The target is a DUF1492 domain-containing protein from Holdemanella.

Target sequence: MSKTDYEEYVDVQVDALIKKLEMFKIYERKFKSLDGILKDLEVRKKEFSDPKSPSFEQRLDSKKNKDITNEVLVKFISKEKTLEDDKNLIFGKMREIETIIDLIPDDDIRLYMKRHYVNGESFEKLSGEKFCSRMKMYYAMKKELKKLIMGDLNK

Starting binder: SKEEVIAELIRAFLALLRENRDGVVVPGEEFLDFLRALREAEDAEEAREAAERFFERYRERVREHARQ

Co-folded model of the target and the binder:
Amino acid sequence: MSKTDYEEYVDVQVDALIKKLEMFKIYERKFKSLDGILKDLEVRKKEFSDPKSPSFEQRLDSKKNKDITNEVLVKFISKEKTLEDDKNLIFGKMREIETIIDLIPDDDIRLYMKRHYVNGESFEKLSGEKFCSRMKMYYAMKKELKKLIMGDLNK
Amino acid sequence: SKEEVIAELIRAFLALLRENRDGVVVPGEEFLDFLRALREAEDAEEAREAAERFFERYRERVREHARQ
């Protein structure tokens, strides 16, 4: 078998993992946004259901108002479920990224990966702490990811 | 030729792996098994059938990961 094919497999997997790690901050922002939307929806749902807020439509056509009220509540419940499902999926993706970083064997590189990908600290700041160039730090991270690929990432 | 089909199948698998954004990794031993299966196939048809088994295994692994 060709060493070139296997080396390409490893490089492909490492690059995919890096792209995945880079998504953490995007997922975190989306998670917070969805959480905010859910809180707003709960407030709107509570206000709609408030007995102190009668409407003229209830007074003019109680049968029609009952049907409309049920339809609106079904829409609130359906939207709420969709948003919670999305939020849970994103949370799972964030946890998966943290698990990948936790599997990094080298303690120092693992910490720097958490600081960069999870906490958002720049390569410039982190490389300055160890007197490494940004490129040296990036390649050290790639080397650790290669160990995961060649070892037992999915043990 | 059989060799051209094998190269195409290897590129196809690498393309599947390159699209992986969920952090699912194919173990190195499994990739080596994939390469071996292609080399041991008697003809291009057998190579395609072998490759499809590895593609489906990977897709199932991705699907299983998404349920968690």

Nothing here was measured at the bench: all structures and outcomes are computed predictions.

## Design 1: positions 18 and 36

Binder Arg18 was changed to Leu and Arg36 to Tyr. Arg18, in helix 1, formed a salt bridge with the target's Glu8 and leaned on its Val12, while Arg36, in helix 2, had no lasting contact. The pair ranked far below the starting baseline and could not be placed reliably. Losing the salt bridge was a plausible cause, though neither change was tested alone.

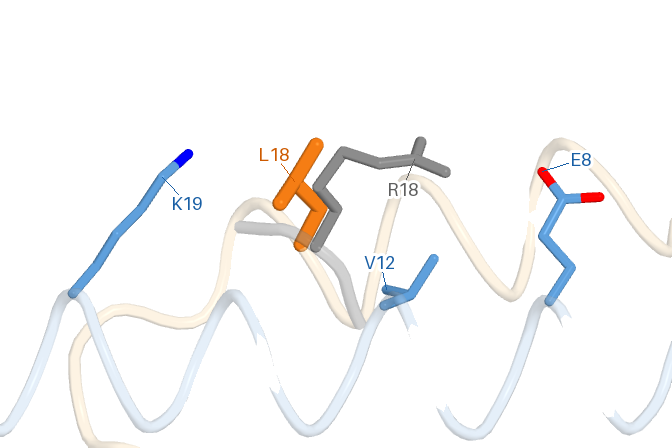
Arg18 to Leu, overlaid on the earlier pose near target Glu8, Val12 and Lys19, with the old side chain gray, the new one orange and target residues blue. Dashes in these pictures mark polar contacts in a single prediction; the text counts only contacts that most of the models share.

## Design 2: position 17

Leu17, lying in helix 1 against the target's Tyr9 and Gln13, became Phe. This was predicted to bind far worse, with no dependable binding mode. The rigid ring may have been too bulky for the space.

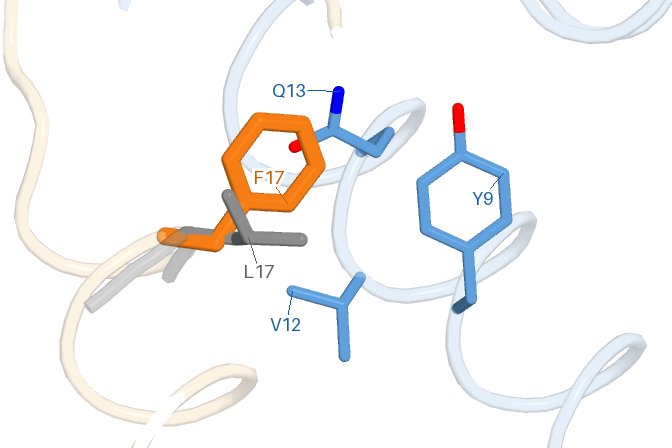
Leu17 to Phe, overlaid on the earlier pose beside target Tyr9, Val12 and Gln13.

## Design 3: position 27

Pro27, a loop residue that only grazed the target's Tyr9, was changed to Gln. The design ranked lower and its placement was uncertain. Perhaps a long, flexible polar residue suited this loop less than a compact nonpolar one.

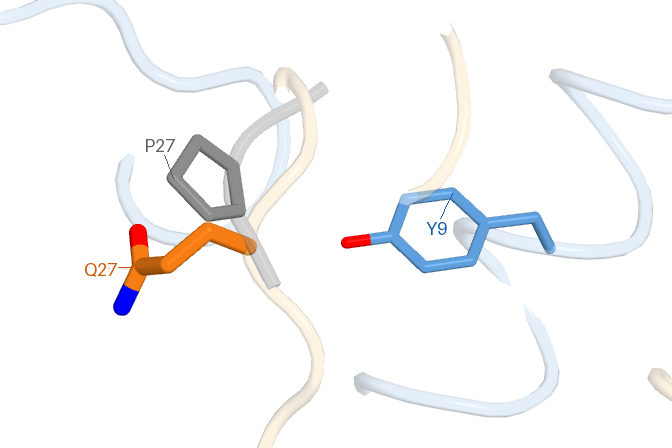
Pro27 to Gln near target Tyr9.

## Design 4: positions 17 and 65

Leu17 went to Ser and His65 to Ala. Leu17 had touched the target's Tyr9 and Gln13, and His65, in helix 3, its Glu96. The result was a predicted gain and became the baseline.

Ser17 hydrogen bonded to the target's Gln13, and Ala65 just brushed its Lys93. The binder also shifted: Ile10 met target Met1, Phe13 met target Tyr9, and Asn20 made a backbone hydrogen bond with target Lys19, while some other contacts were lost. Smaller side chains may have allowed a better seating, but the credit belonged to the pair.

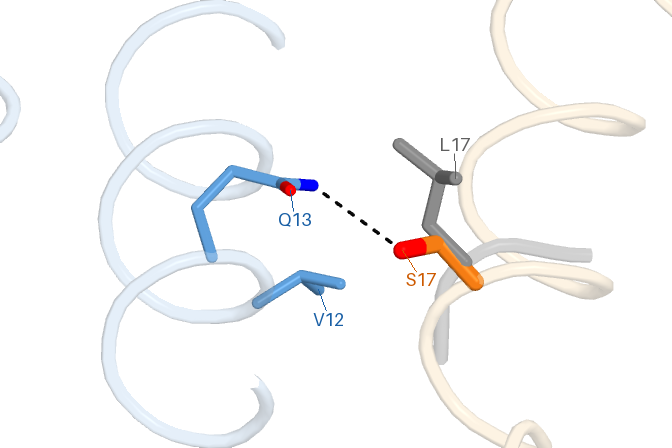
Leu17 to Ser near target Val12 and Gln13, with the old binder overlaid on the new pose.

## Design 5: position 11

Arg11, in helix 1, had no persistent target contact and was changed to Met. The predicted loss was large, and no convincing complex emerged. The contacts did not explain this, although the positive charge may have complemented the target's nearby Asp5 and Glu8.

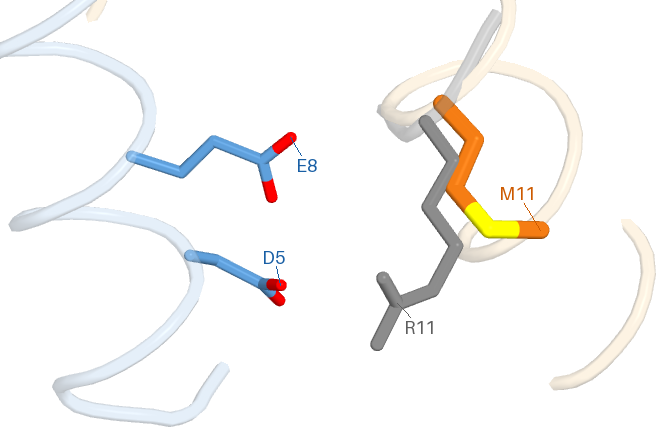
Arg11 to Met near target Asp5 and Glu8.

## Design 6: position 32

Leu32, in helix 2, rested against the target's Leu153 and became Ile. This was predicted to weaken binding. Ile32 kept the same partner, so the contacts offered no explanation; branching close to the backbone may have suited the helix less well.

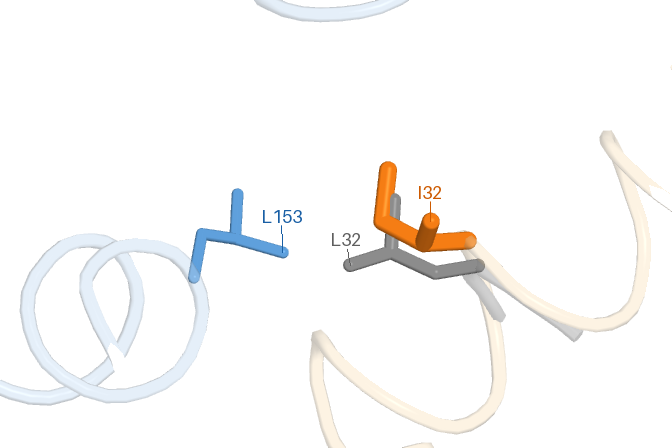
Leu32 to Ile beside target Leu153.

## Design 7: position 18

Arg18, still paired with the target's Glu8 and touching its Val12, was changed to Glu. The design ranked much lower and had no reliable placement. A negative charge facing Glu8 would be repelled, and both Glu and the earlier Leu removed the salt bridge, suggesting that the positive charge mattered.

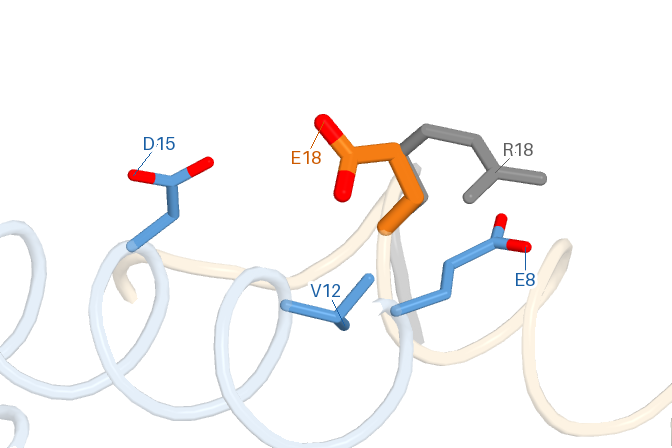
Arg18 to Glu, overlaid on the earlier pose near target Glu8, Val12 and Asp15.

## Design 8: positions 11 and 31

Arg11 and Phe31 were each changed to Tyr. Arg11 had no regular partner, while Phe31, in helix 2, nestled against the target's Met1 and Tyr9. The design was predicted to bind much worse, and its position was left unresolved. Replacing Arg11 had already been costly on its own, so the effect of the added hydroxyl at position 31 remained unknown.

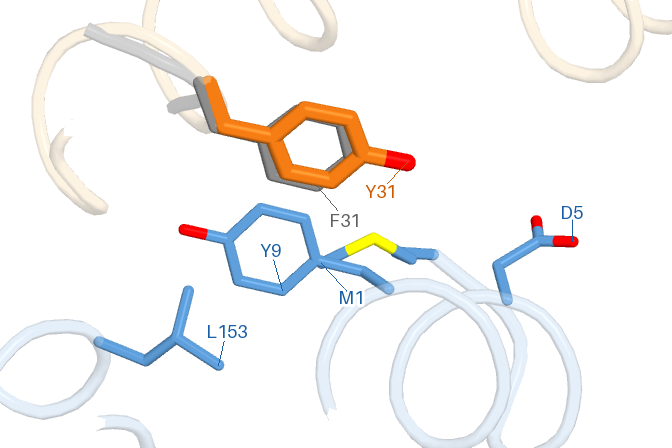
Phe31 to Tyr among target Met1, Asp5, Tyr9 and Leu153.

## Design 9: position 68

Gln68, the binder's C-terminal residue, touched the target's Leu89 and was changed to Ile. It ranked higher and was carried forward.

Ile68 settled against the target's Lys30 and Ile90. Binder Glu64 and Ala65 gained backbone hydrogen bonds with target Lys93, and Arg67 reached target Leu89. A nonpolar side chain probably anchored the tail by covering Ile90 and the hydrocarbon stem of Lys30.

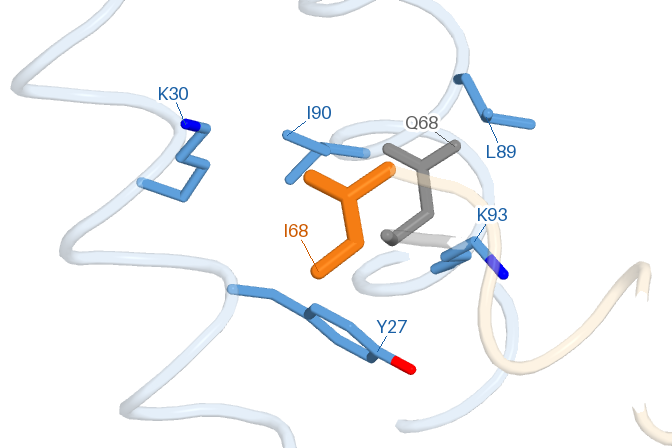
Gln68 to Ile among target Tyr27, Lys30, Leu89, Ile90 and Lys93.

## Design 10: position 28

Gly28, at the start of helix 2, made a backbone hydrogen bond with the target's Asp152 and became Pro. This was predicted to strengthen binding, giving a new baseline.

Pro28 lay against the target's Ile149. Binder Pro27 gained a backbone hydrogen bond with target Tyr9, and Phe31 regained target Tyr6, while Ile10 lost target Met1 and Leu35 lost target Tyr6. Proline often suits the first turn of a helix, and here it may have added both rigidity and nonpolar surface.

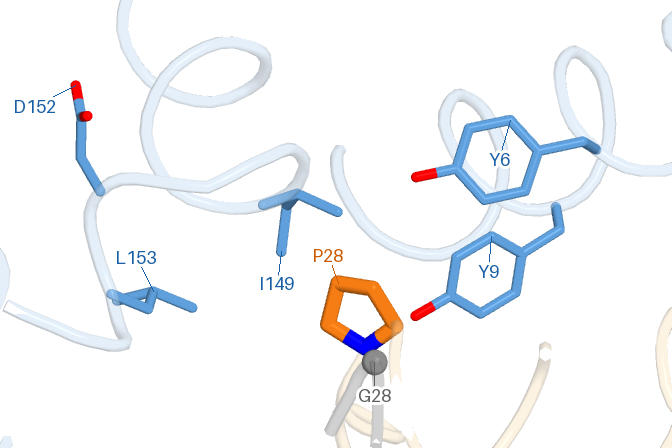
Gly28 to Pro among target Tyr6, Tyr9, Ile149, Asp152 and Leu153.

## Design 11: position 20

Asn20, a loop residue with a backbone hydrogen bond to the target's Lys19, was changed to Asp. The ranking was about level, so the baseline stayed. Asp20 kept that bond and formed no salt bridge, suggesting that the contact depended little on the side chain.

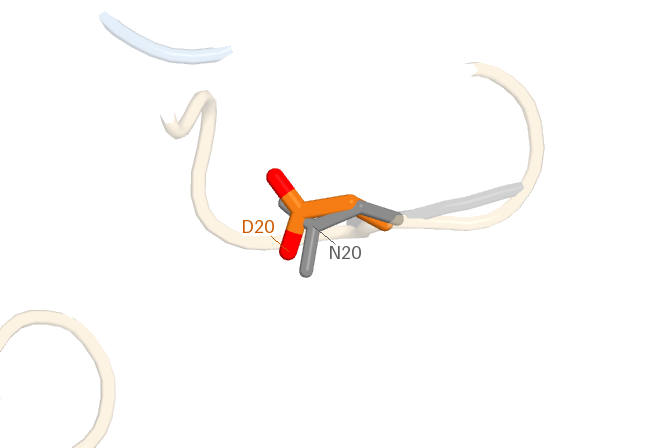
Asn20 to Asp, with no target residue near enough to be drawn.

## Design 12: positions 27 and 29

Pro27 went to Val and Glu29 to Ser. Pro27 had a backbone hydrogen bond with the target's Tyr9, and Glu29, in helix 2, had no stable contact. Together they were predicted to bind better, and both were kept.

Val27 preserved the bond and also touched the target's Asp152 and Leu153. Ser29 hydrogen bonded to that aspartate through backbone and side chain. Elsewhere, binder Arg11 formed a salt bridge with target Asp5, and Ile10 and Phe31 met target Met1, while Ile10 left target Asp5 and Leu32 left target Tyr6. Val, unlike the earlier Gln, was compact and nonpolar, and Ser replaced a negative charge near an acid. Either or both may have helped.

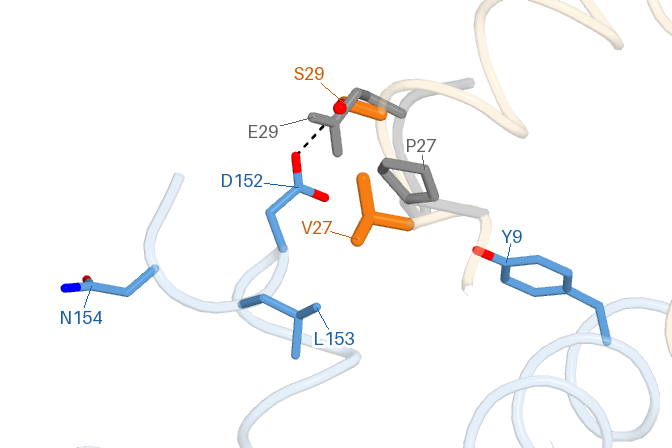
Pro27 to Val and Glu29 to Ser near target Tyr9, Asp152, Leu153 and Asn154.

## Design 13: position 13

Phe13, in helix 1, sat against the target's Tyr9 and was changed to Ile. A large predicted loss followed, with no trustworthy arrangement of the two chains. Ile probably could not replace the ring's broad contact with the tyrosine or its support for the binder's fold.

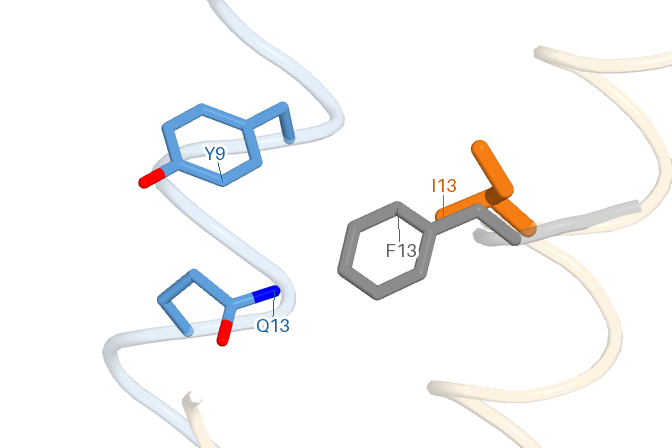
Phe13 to Ile, overlaid on the earlier pose beside target Tyr9 and Gln13.

## Design 14: positions 10 and 14

In helix 1, Ile10 became Gly and Leu14 became Ile. Ile10 had contacted the target's Met1, and Leu14 its Glu8 and Tyr9. The pair ranked far lower and did not dock convincingly. Gly removes a side chain and tends to destabilize helices, while Ile would reshape the contact with Tyr9, so either could have been responsible.

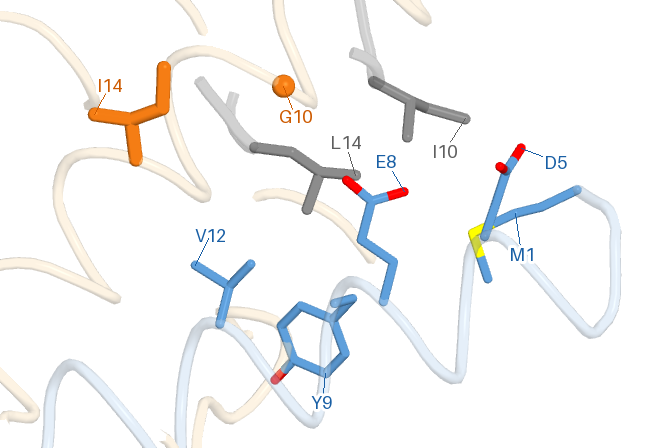
Ile10 to Gly and Leu14 to Ile, overlaid on the earlier pose near target Met1, Asp5, Glu8, Tyr9 and Val12.

## Design 15: position 31

Phe31, by now touching the target's Met1, Tyr6 and Tyr9, was changed to Gln. This was predicted to weaken binding greatly, and the placement became unreliable. A polar amide was likely a poor substitute for a ring among these largely nonpolar side chains.

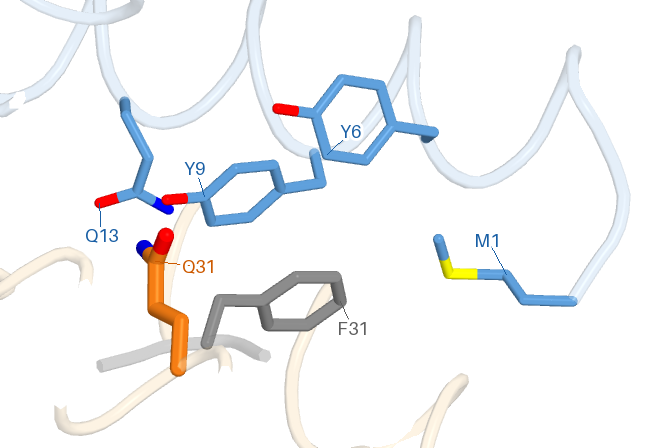
Phe31 to Gln, overlaid on the earlier pose near target Met1, Tyr6, Tyr9 and Gln13.

## Design 16: position 31

The same Phe31, against the target's Met1, Tyr6 and Tyr9, became His. It ranked far below the baseline, with no well-defined complex. His kept a ring, but a smaller and more polar one. Since Tyr and Gln also added polarity, the site seemed to favor a fully nonpolar ring.

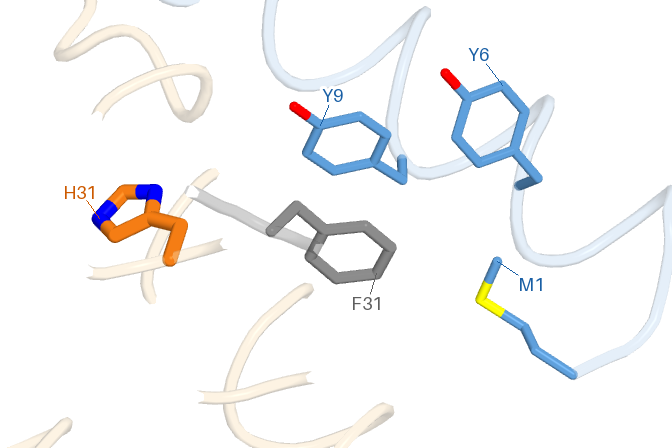
Phe31 to His, overlaid on the earlier pose near target Met1, Tyr6 and Tyr9.

## Design 17: position 65

Ala65, in helix 3, had a backbone hydrogen bond with the target's Lys93 and was changed to Thr. Predicted binding was essentially unchanged, and Ala was retained. Thr65 kept the bond, although binder Glu64 lost its own to the same lysine. The position appeared to tolerate either small side chain.

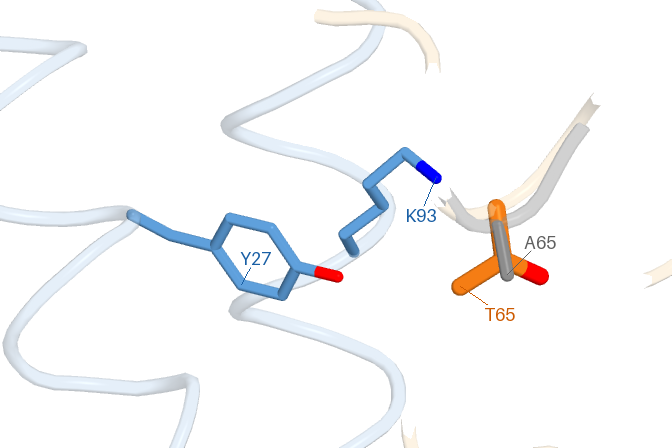
Ala65 to Thr near target Tyr27 and Lys93.

## The overall result

Design 12 was the best and was predicted to bind far better than the starting binder, with a confidently modelled interface. It carried Leu17 to Ser, Pro27 to Val, Gly28 to Pro, Glu29 to Ser, His65 to Ala and Gln68 to Ile.

Final binder: SKEEVIAELIRAFLALSRENRDGVVVVPSEFLDFLRALREAEDAEEAREAAERFFERYRERVREAARI

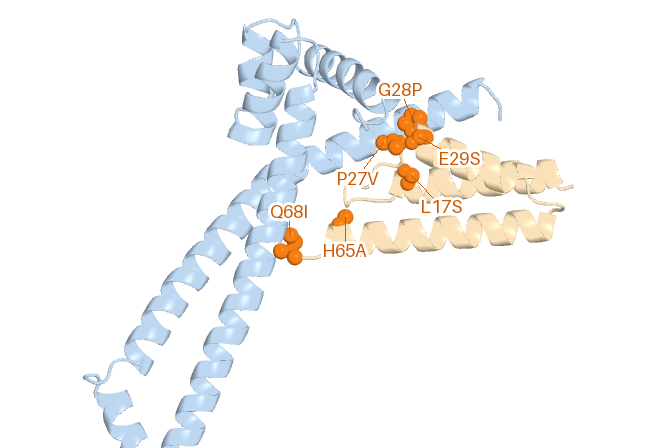
The whole final complex, with the target pale blue, the binder pale orange and side chains differing from the start as orange spheres.

## What this target wants

The predictions favored nonpolar cover for the target's Met1, Tyr6 and Tyr9, with Phe at binder positions 13 and 31, supported by Ile10 and Leu14. Beside that patch, they favored Arg at positions 11 and 18, facing the target's Asp5 and Glu8, and a small polar Ser17 at its Gln13.

Near the target's Ile149, Asp152 and Leu153, the preferred binder residues were compact: Val27, Pro28 and a hydrogen-bonding Ser29. In the tail, the predictions favored nonpolar Ile68 against the target's Lys30 and Ile90, with a small residue at position 65. Ser17 and Ala65 were only introduced as a pair, as were Val27 and Ser29.

The predictions argued against removing either of those arginines, adding polarity at position 31, or placing Phe at 17, Gln at 27, or Ile at 13 or 32. Asp at 20 and Thr at 65 were tolerated but brought no predicted gain.